Edits to a minibinder against a DUF1772 domain-containing protein

The target was a DUF1772 domain-containing protein from Hyphomicrobiales.

Target sequence: MPPDLIRRLRLCAEISTARACGFSGLATLCLMVGLSSSVATTLKAGGYSALLVACVLLMMAQRARSRPFKRTEIWLMLDDSERPPEALAQQLLGEVRRATFLRFAAYHALAAAVMLASAFLATASRF

Starting binder sequence: PSEAEILEEHLRKQALLGKMLLDILASQIDIALRGPSEESEAKRAENARRFREALGVFAEILEVI

Co-folded model of the target and the binder:
């Protein structure tokens, strides 16, 4: 497969997934505002929210290869000249989607670990 | 369904999710400004339900991506 096609598929998946994760960022903001009684509570809210998003992304990664490729946003973002052969498209789009969802799940898991560790430290230093 | 129909529904779901989250944020800010009360506790429970609904829409959006 040409390297330019694989890069294009990854770019499309990253743009779409990052846009959707903007909404999860807004959701995290909602929880942090609603639980802003202390720094530790705010950080716990953010951390648990990020974990929840990571879990959803993991579940979608497990299902990523089963969605028909013609019904994915990535396929619809491609011009006719950019589209891979249909014989290979299901496997290619499924693998790109799965890898992207796993990568963003890892980003959220890391963010959660940082926020929860910070919440613990904030609690420990309140003397 | 046509490609245009899939895209239109996908965009509609994203707009819906944005509106749902902004409504929750506005309610959370209102609760914070008013302080604790029986009405505030009921609003928190309703916002938790709204949040669960928004999570479902988020998952639907990811499935299309």

All structures and outcomes here were predicted by computation, and none has been tested in the laboratory.

Mutant 1. The binder received L21M and I65Y. Leu21, in its first helix, had rested against target Phe23, Leu26 and Ala27. The C-terminal Ile65 had touched target Ser16 and Phe101 and made a backbone hydrogen bond to target Arg97. The mutant was predicted to lower affinity sharply. It could not be placed reliably on the target, so its contacts were unknown. Tyrosine may have been too bulky for the terminal site, but the edits could not be separated.

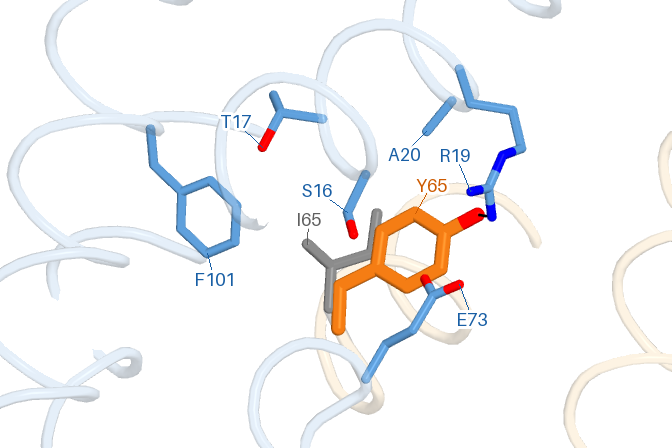
I65Y near target Ser16, Glu73 and Phe101, with the old side chain gray, the new one orange and target residues blue. Dashes in these pictures mark polar contacts in a single prediction; the text counts only contacts that most of the models share.

Mutant 2. Q14K and L21N both altered the first helix. Gln14 had hydrogen-bonded to target Arg19 and, like Leu21, touched target Phe23. Relative to the template, the best design so far, the pair left the predicted association about the same. Lys14 formed a salt bridge with target Glu73 but sat near the like charge of Arg19. Asn21 hydrogen-bonded to the target backbone at Phe23. These gains and costs may have cancelled.

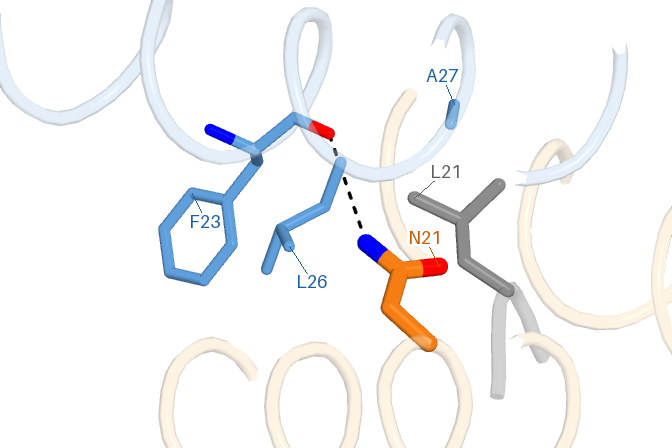
L21N beside target Phe23, Leu26 and Ala27.

Mutant 3. L22T and L55I replaced leucines that had touched target Leu26 and Leu52, respectively. Together they appeared neutral for predicted binding. Thr22 only grazed Leu26, while Ile55, in the second helix, kept the Leu52 contact. Close packing at binder position 22 was probably dispensable, and isoleucine preserved the nonpolar character of position 55.

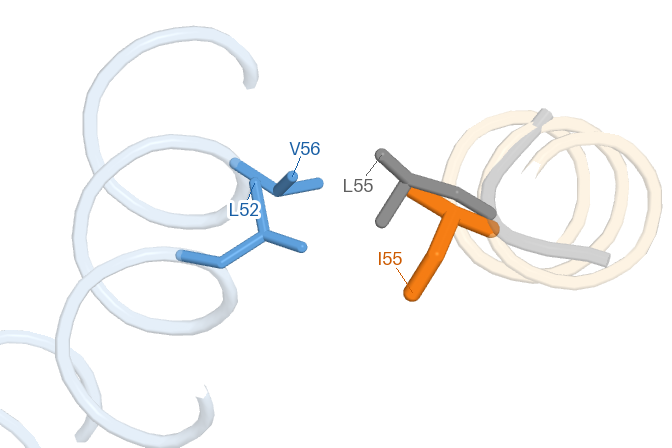
L55I with target Leu52 and Val56.

Mutant 4. L25I was paired with I65M. Leu25 had lain against target Cys30 and Val33, and Ile65 against target Ser16 and Phe101. The prediction flagged an affinity loss. Ile25 touched Leu26 and Cys30 but no longer Val33, and Met65 exchanged Phe101 for target Ala20. Both stayed hydrophobic, which suggested that side-chain shape mattered at one site or both.

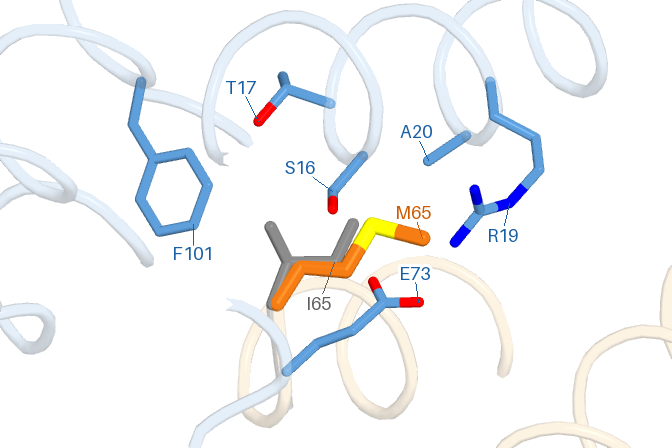
I65M among target Ser16, Ala20 and Phe101.

Mutant 5. I61L and V64I lay near the binder's C-terminus. Ile61 had brushed target Ala20, while Val64 had touched target Arg67 and made a backbone-to-backbone hydrogen bond with target Glu73. Predicted affinity declined steeply from the template. Leu61 remained marginal, and Ile64 kept the backbone bond but lost Arg67. Binder Gln14 also lost its bond to target Arg19. These modest changes did not fully explain so large a decline.

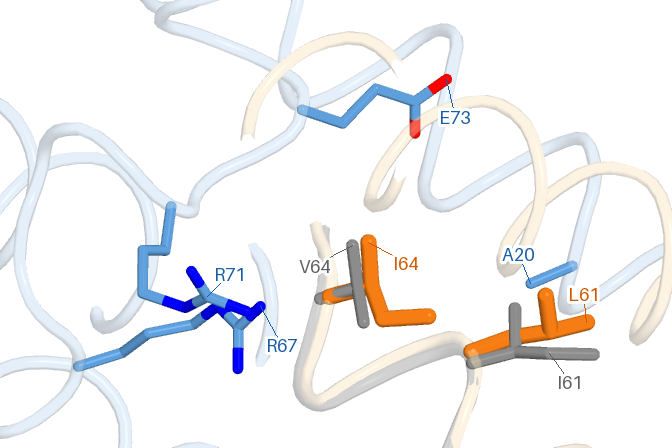
V64I and I61L with target Ala20, Arg67 and Glu73.

Mutant 6. L33K and K43Q changed one residue in each helix, neither of which had touched the target consistently. The mutant was predicted to enhance affinity and became the template. The new side chains also stayed off the interface, but binder Arg44 now reached target Leu35, and the backbone of binder Leu62 bonded to target Arg97. The benefit was presumably indirect, perhaps because lysine suits a solvent-facing position better than leucine does.

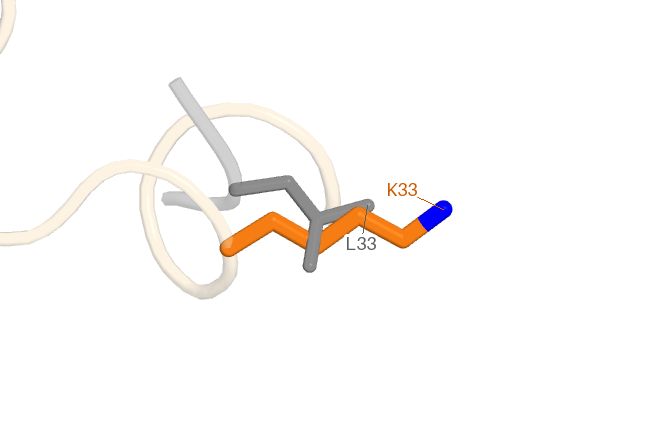
L33K, with no target residue close enough to be drawn.

Mutant 7. N47L and I61W were made in the second helix of this new template. Asn47 had only skimmed target Leu31, and Ile61 target Ala20. The pair greatly weakened the modelled association. Leu47 reached target Leu31, Gly34 and Leu35, and Trp61 reached target Arg19, Ala20 and Phe23. However, binder Leu7, Gln14 and Leu21 lost their contacts with target Leu76, Arg19 and Phe23, respectively. The added bulk may have pushed the first helix out of place.

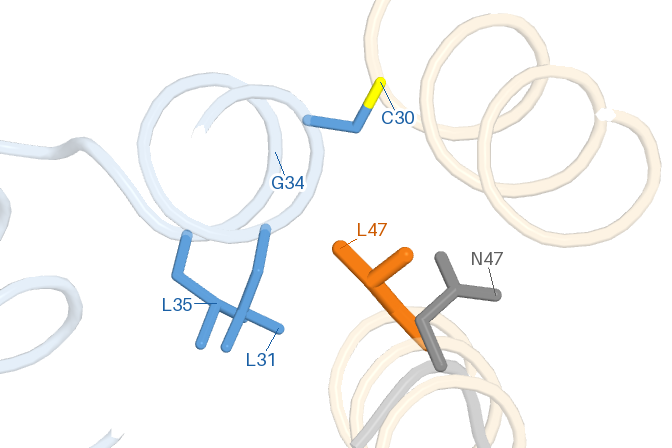
N47L beside target Leu31, Gly34 and Leu35.

Mutant 8. N47E and I65D introduced acidic residues where Asn47 had grazed target Leu31 and Ile65 had met target Ser16 and Phe101. The combination appeared strongly unfavorable for predicted binding. Glu47 made no lasting contact. Asp65 hydrogen-bonded to target Ser16 and Thr17, but lost Phe101 and lay close to target Glu73. The new bonds probably could not repay the charge repulsion and lost hydrophobic contact, although Glu47 may have contributed.

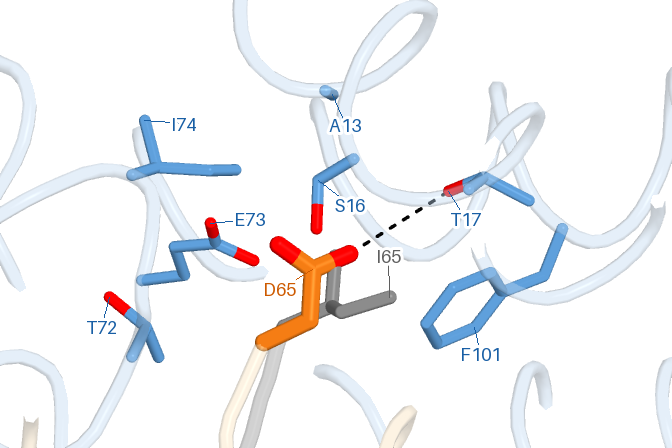
I65D near target Ser16, Thr17 and Glu73.

Mutant 9. L21F came with I65L. In this template Leu21 had touched target Phe23 and Ala27, and Ile65 still sat by target Ser16 and Phe101. A large affinity loss was flagged in the prediction. Phe21 added target Leu26, and Leu65 added target Thr17 and Glu73. Elsewhere, binder Gln14 lost target Phe23, binder Phe58 lost target Leu57, and binder Leu62 lost its bond to Arg97. The new shapes may have fitted locally at their neighbors' expense.

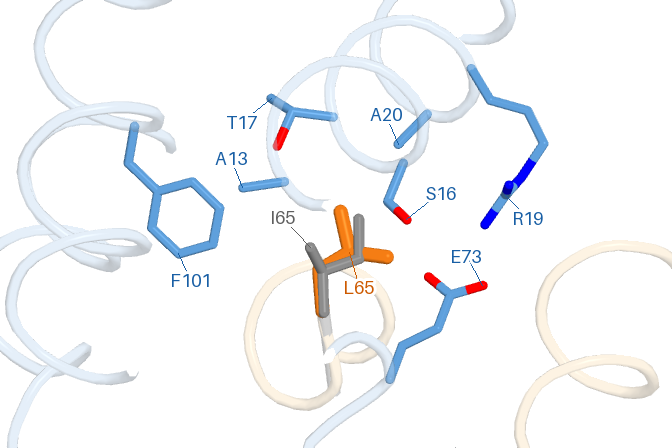
I65L among target Ser16, Thr17, Glu73 and Phe101.

Mutant 10. F58M was combined with I65V. Phe58 had spanned target Ala20, Cys21, Ser24, Val53, Val56 and Leu57, and Ile65 had bonded through its backbone to target Arg97. Computed affinity fell below the template's. Met58 retained only Ala20, Ser24 and Val56, while Val65 kept target Ser16 and Phe101 but lost the Arg97 bond. A flexible methionine probably covered the broad patch less well than an aromatic ring, though either edit could have mattered.

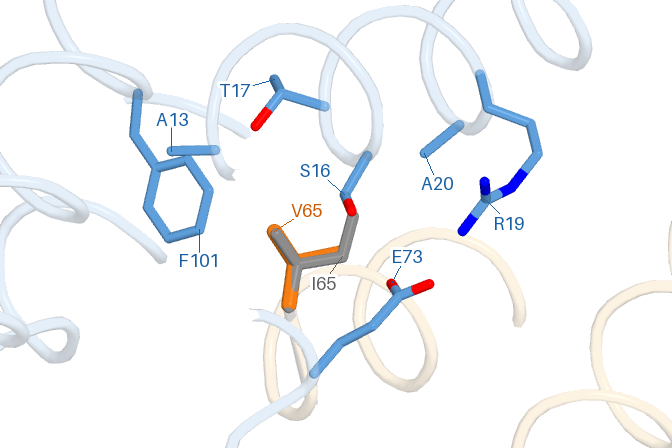
I65V with target Ser16 and Phe101.

Mutant 11. The edits were L21Y and E63Q. Leu21 had touched target Phe23 and Ala27, and Glu63 had formed a salt bridge with target Arg63. The mutant was predicted to be affinity-lowering. Tyr21 kept only Ala27, and Gln63 lost the salt bridge while retaining backbone bonds to target Arg67 and Arg97. Either a poorly fitting ring or the loss of negative charge among these arginines could have been responsible.

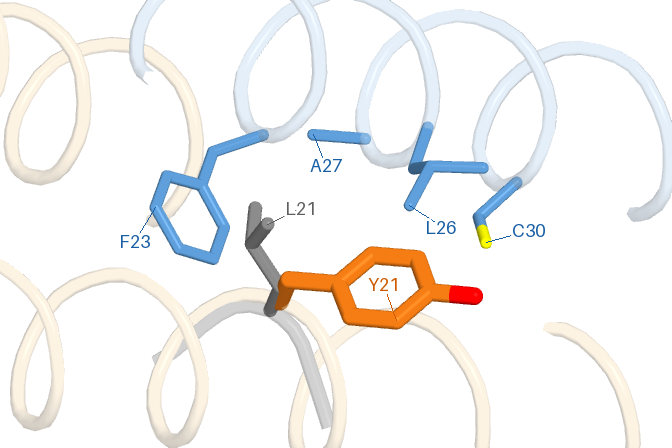
L21Y near target Phe23 and Ala27.

Mutant 12. Q28A was paired with L55H. Gln28 had hydrogen-bonded to the target backbone at Cys30 and Leu31, and Leu55 had rested on target Leu52 and Val56. Relative to the template, the edits weakened the predicted association. Ala28 merely touched Cys30, since a methyl group cannot make those bonds. His55 bonded to target Ser24 but gave up Val56. Lost polar anchoring, or a polar ring on a largely nonpolar patch, may have explained the decline.

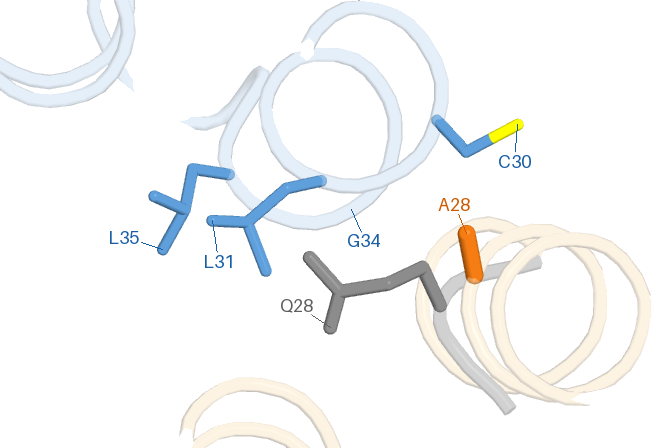
Q28A beside target Cys30, Leu31 and Gly34.

Mutant 13. L16E and R50K replaced binder residues that had no persistent contact with the target. In the model, the pair appeared binding-neutral. Glu16 and Lys50 also stayed clear of the interface, which probably explained the tolerance. Replacing a noncontacting leucine with a charged residue was thus no guarantee of a gain like that of mutant 6.

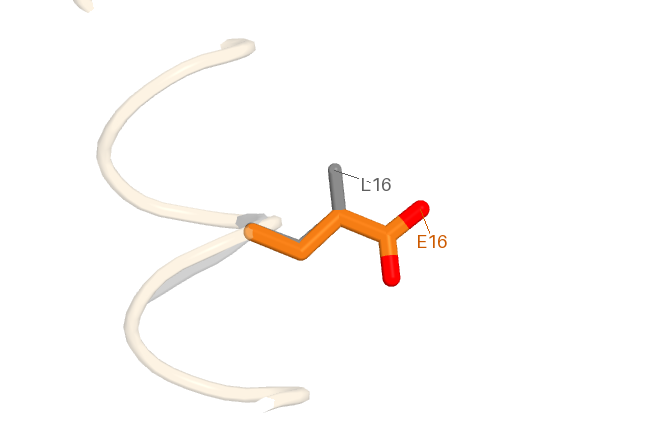
L16E, with no target residue near enough to show.

Mutant 14. G18A accompanied N47E. Gly18 had lightly touched target Phe23, and Asn47 target Leu31. The prediction signalled a loss of affinity. Both new residues remained marginal, but binder Gln28 lost its bond to the target backbone at Leu31. Mutant 8, which also carried N47E, had lost the same bond, so glutamate may have disturbed this region. Neither mutant tested it alone.

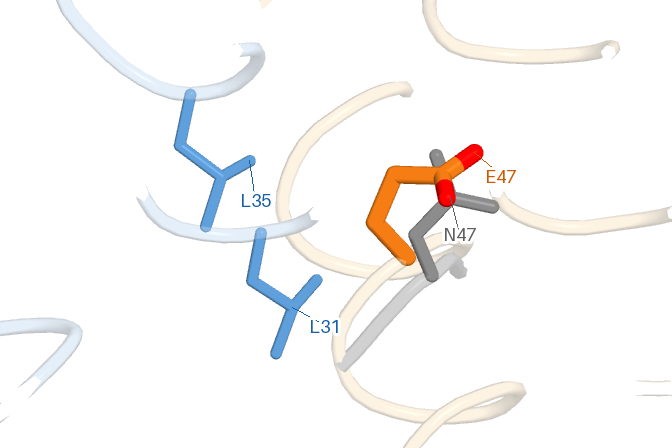
N47E near target Leu31 and Leu35.

Mutant 15. I6R and I65V altered opposite ends of the binder. Ile6 had leaned on target Arg71 and Leu76, and Ile65 on target Ser16 and Phe101. Predicted affinity improved, and this mutant became the template. Arg6 kept Leu76 and hydrogen-bonded to the target backbone at Lys70, a dual role suited to its long chain and polar tip. Val65 touched target Met60 and Phe101 and kept the Arg97 bond. Binder Glu3 and Gln14 gained bonds to target Trp75 and Glu73, respectively, although binder Gln28 lost its Leu31 bond. Since I65V also appeared in mutant 10, the different outcomes pointed to its partner edits, without showing whether valine itself helped.

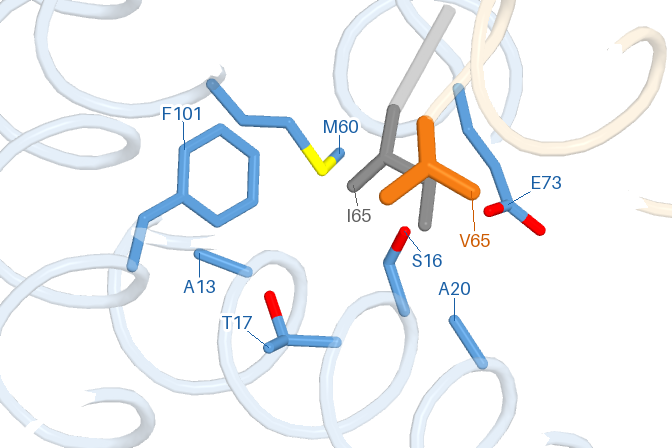
I65V with target Met60 and Phe101.

Mutant 16. R6Q and L7Y changed neighbors that had both touched target Leu76, with Arg6 also bonding to target Lys70. The mutant was predicted to preserve affinity, so the template stayed. Gln6 lost the bond and only brushed Leu76, while Tyr7 spread across target Glu73, Leu76 and Met77. The ring may have compensated, or the Arg6 bond may have mattered little.

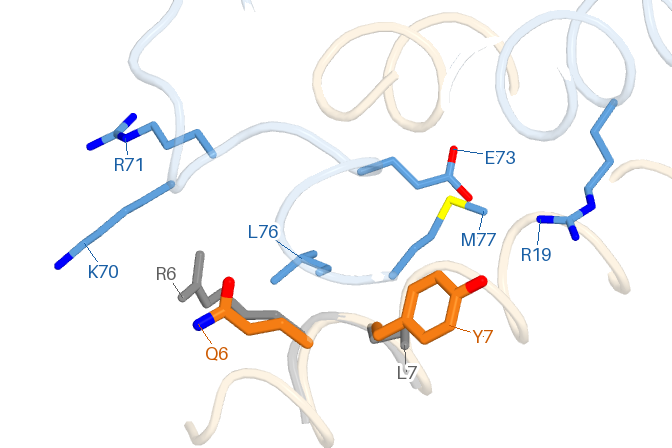
L7Y and R6Q near target Lys70, Glu73, Leu76 and Met77.

The best design overall was mutant 15, which carried I6R, L33K, K43Q and I65V. It was predicted to bind far better than the starting design, with a confidently modelled interface.

Final binder sequence: PSEAERLEEHLRKQALLGKMLLDILASQIDIAKRGPSEESEAQRAENARRFREALGVFAEILEVV

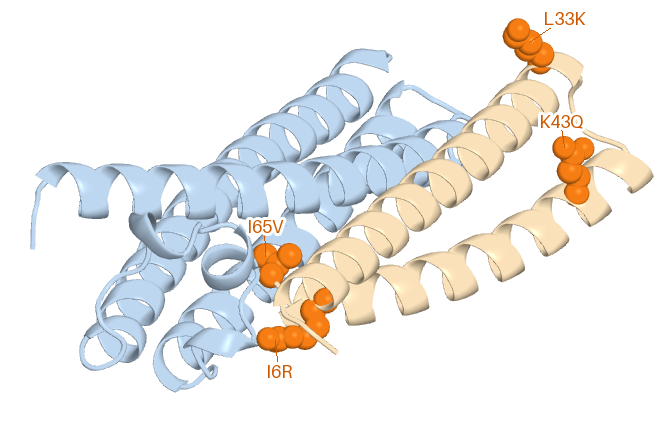
The final complex, with the target pale blue, the binder pale orange and side chains that differ from the start as orange spheres.

For this target, the predictions favored a nonpolar core with polar anchors around it. Binder Leu17, Leu21, Ile24, Leu25 and Ile29 covered the target helix from Phe23 to Val33, supported by aromatic Phe51 and Phe58 in the second helix. Near the N-terminus, binder Glu3 paired with target Arg83, hydrogen-bonding side chains at positions 10 and 14 met target Glu73, and positions 6 and 7 needed enough reach between them to cover target Leu76. At the C-terminus, the favored designs kept Leu62, Glu63 and Val64, with backbone bonds to target Arg67, Glu73 and Arg97, and ended in a compact, beta-branched valine or isoleucine against target Phe101.

Because edits came in pairs, the cautions were tentative. The predictions disfavored mutants with aromatic rings at binder positions 21, 61 or 65, acids at 47 or 65, or replacements of Gln28, Phe58 or Glu63. Above all, they favored preserving the existing fit over adding contacts that displaced others.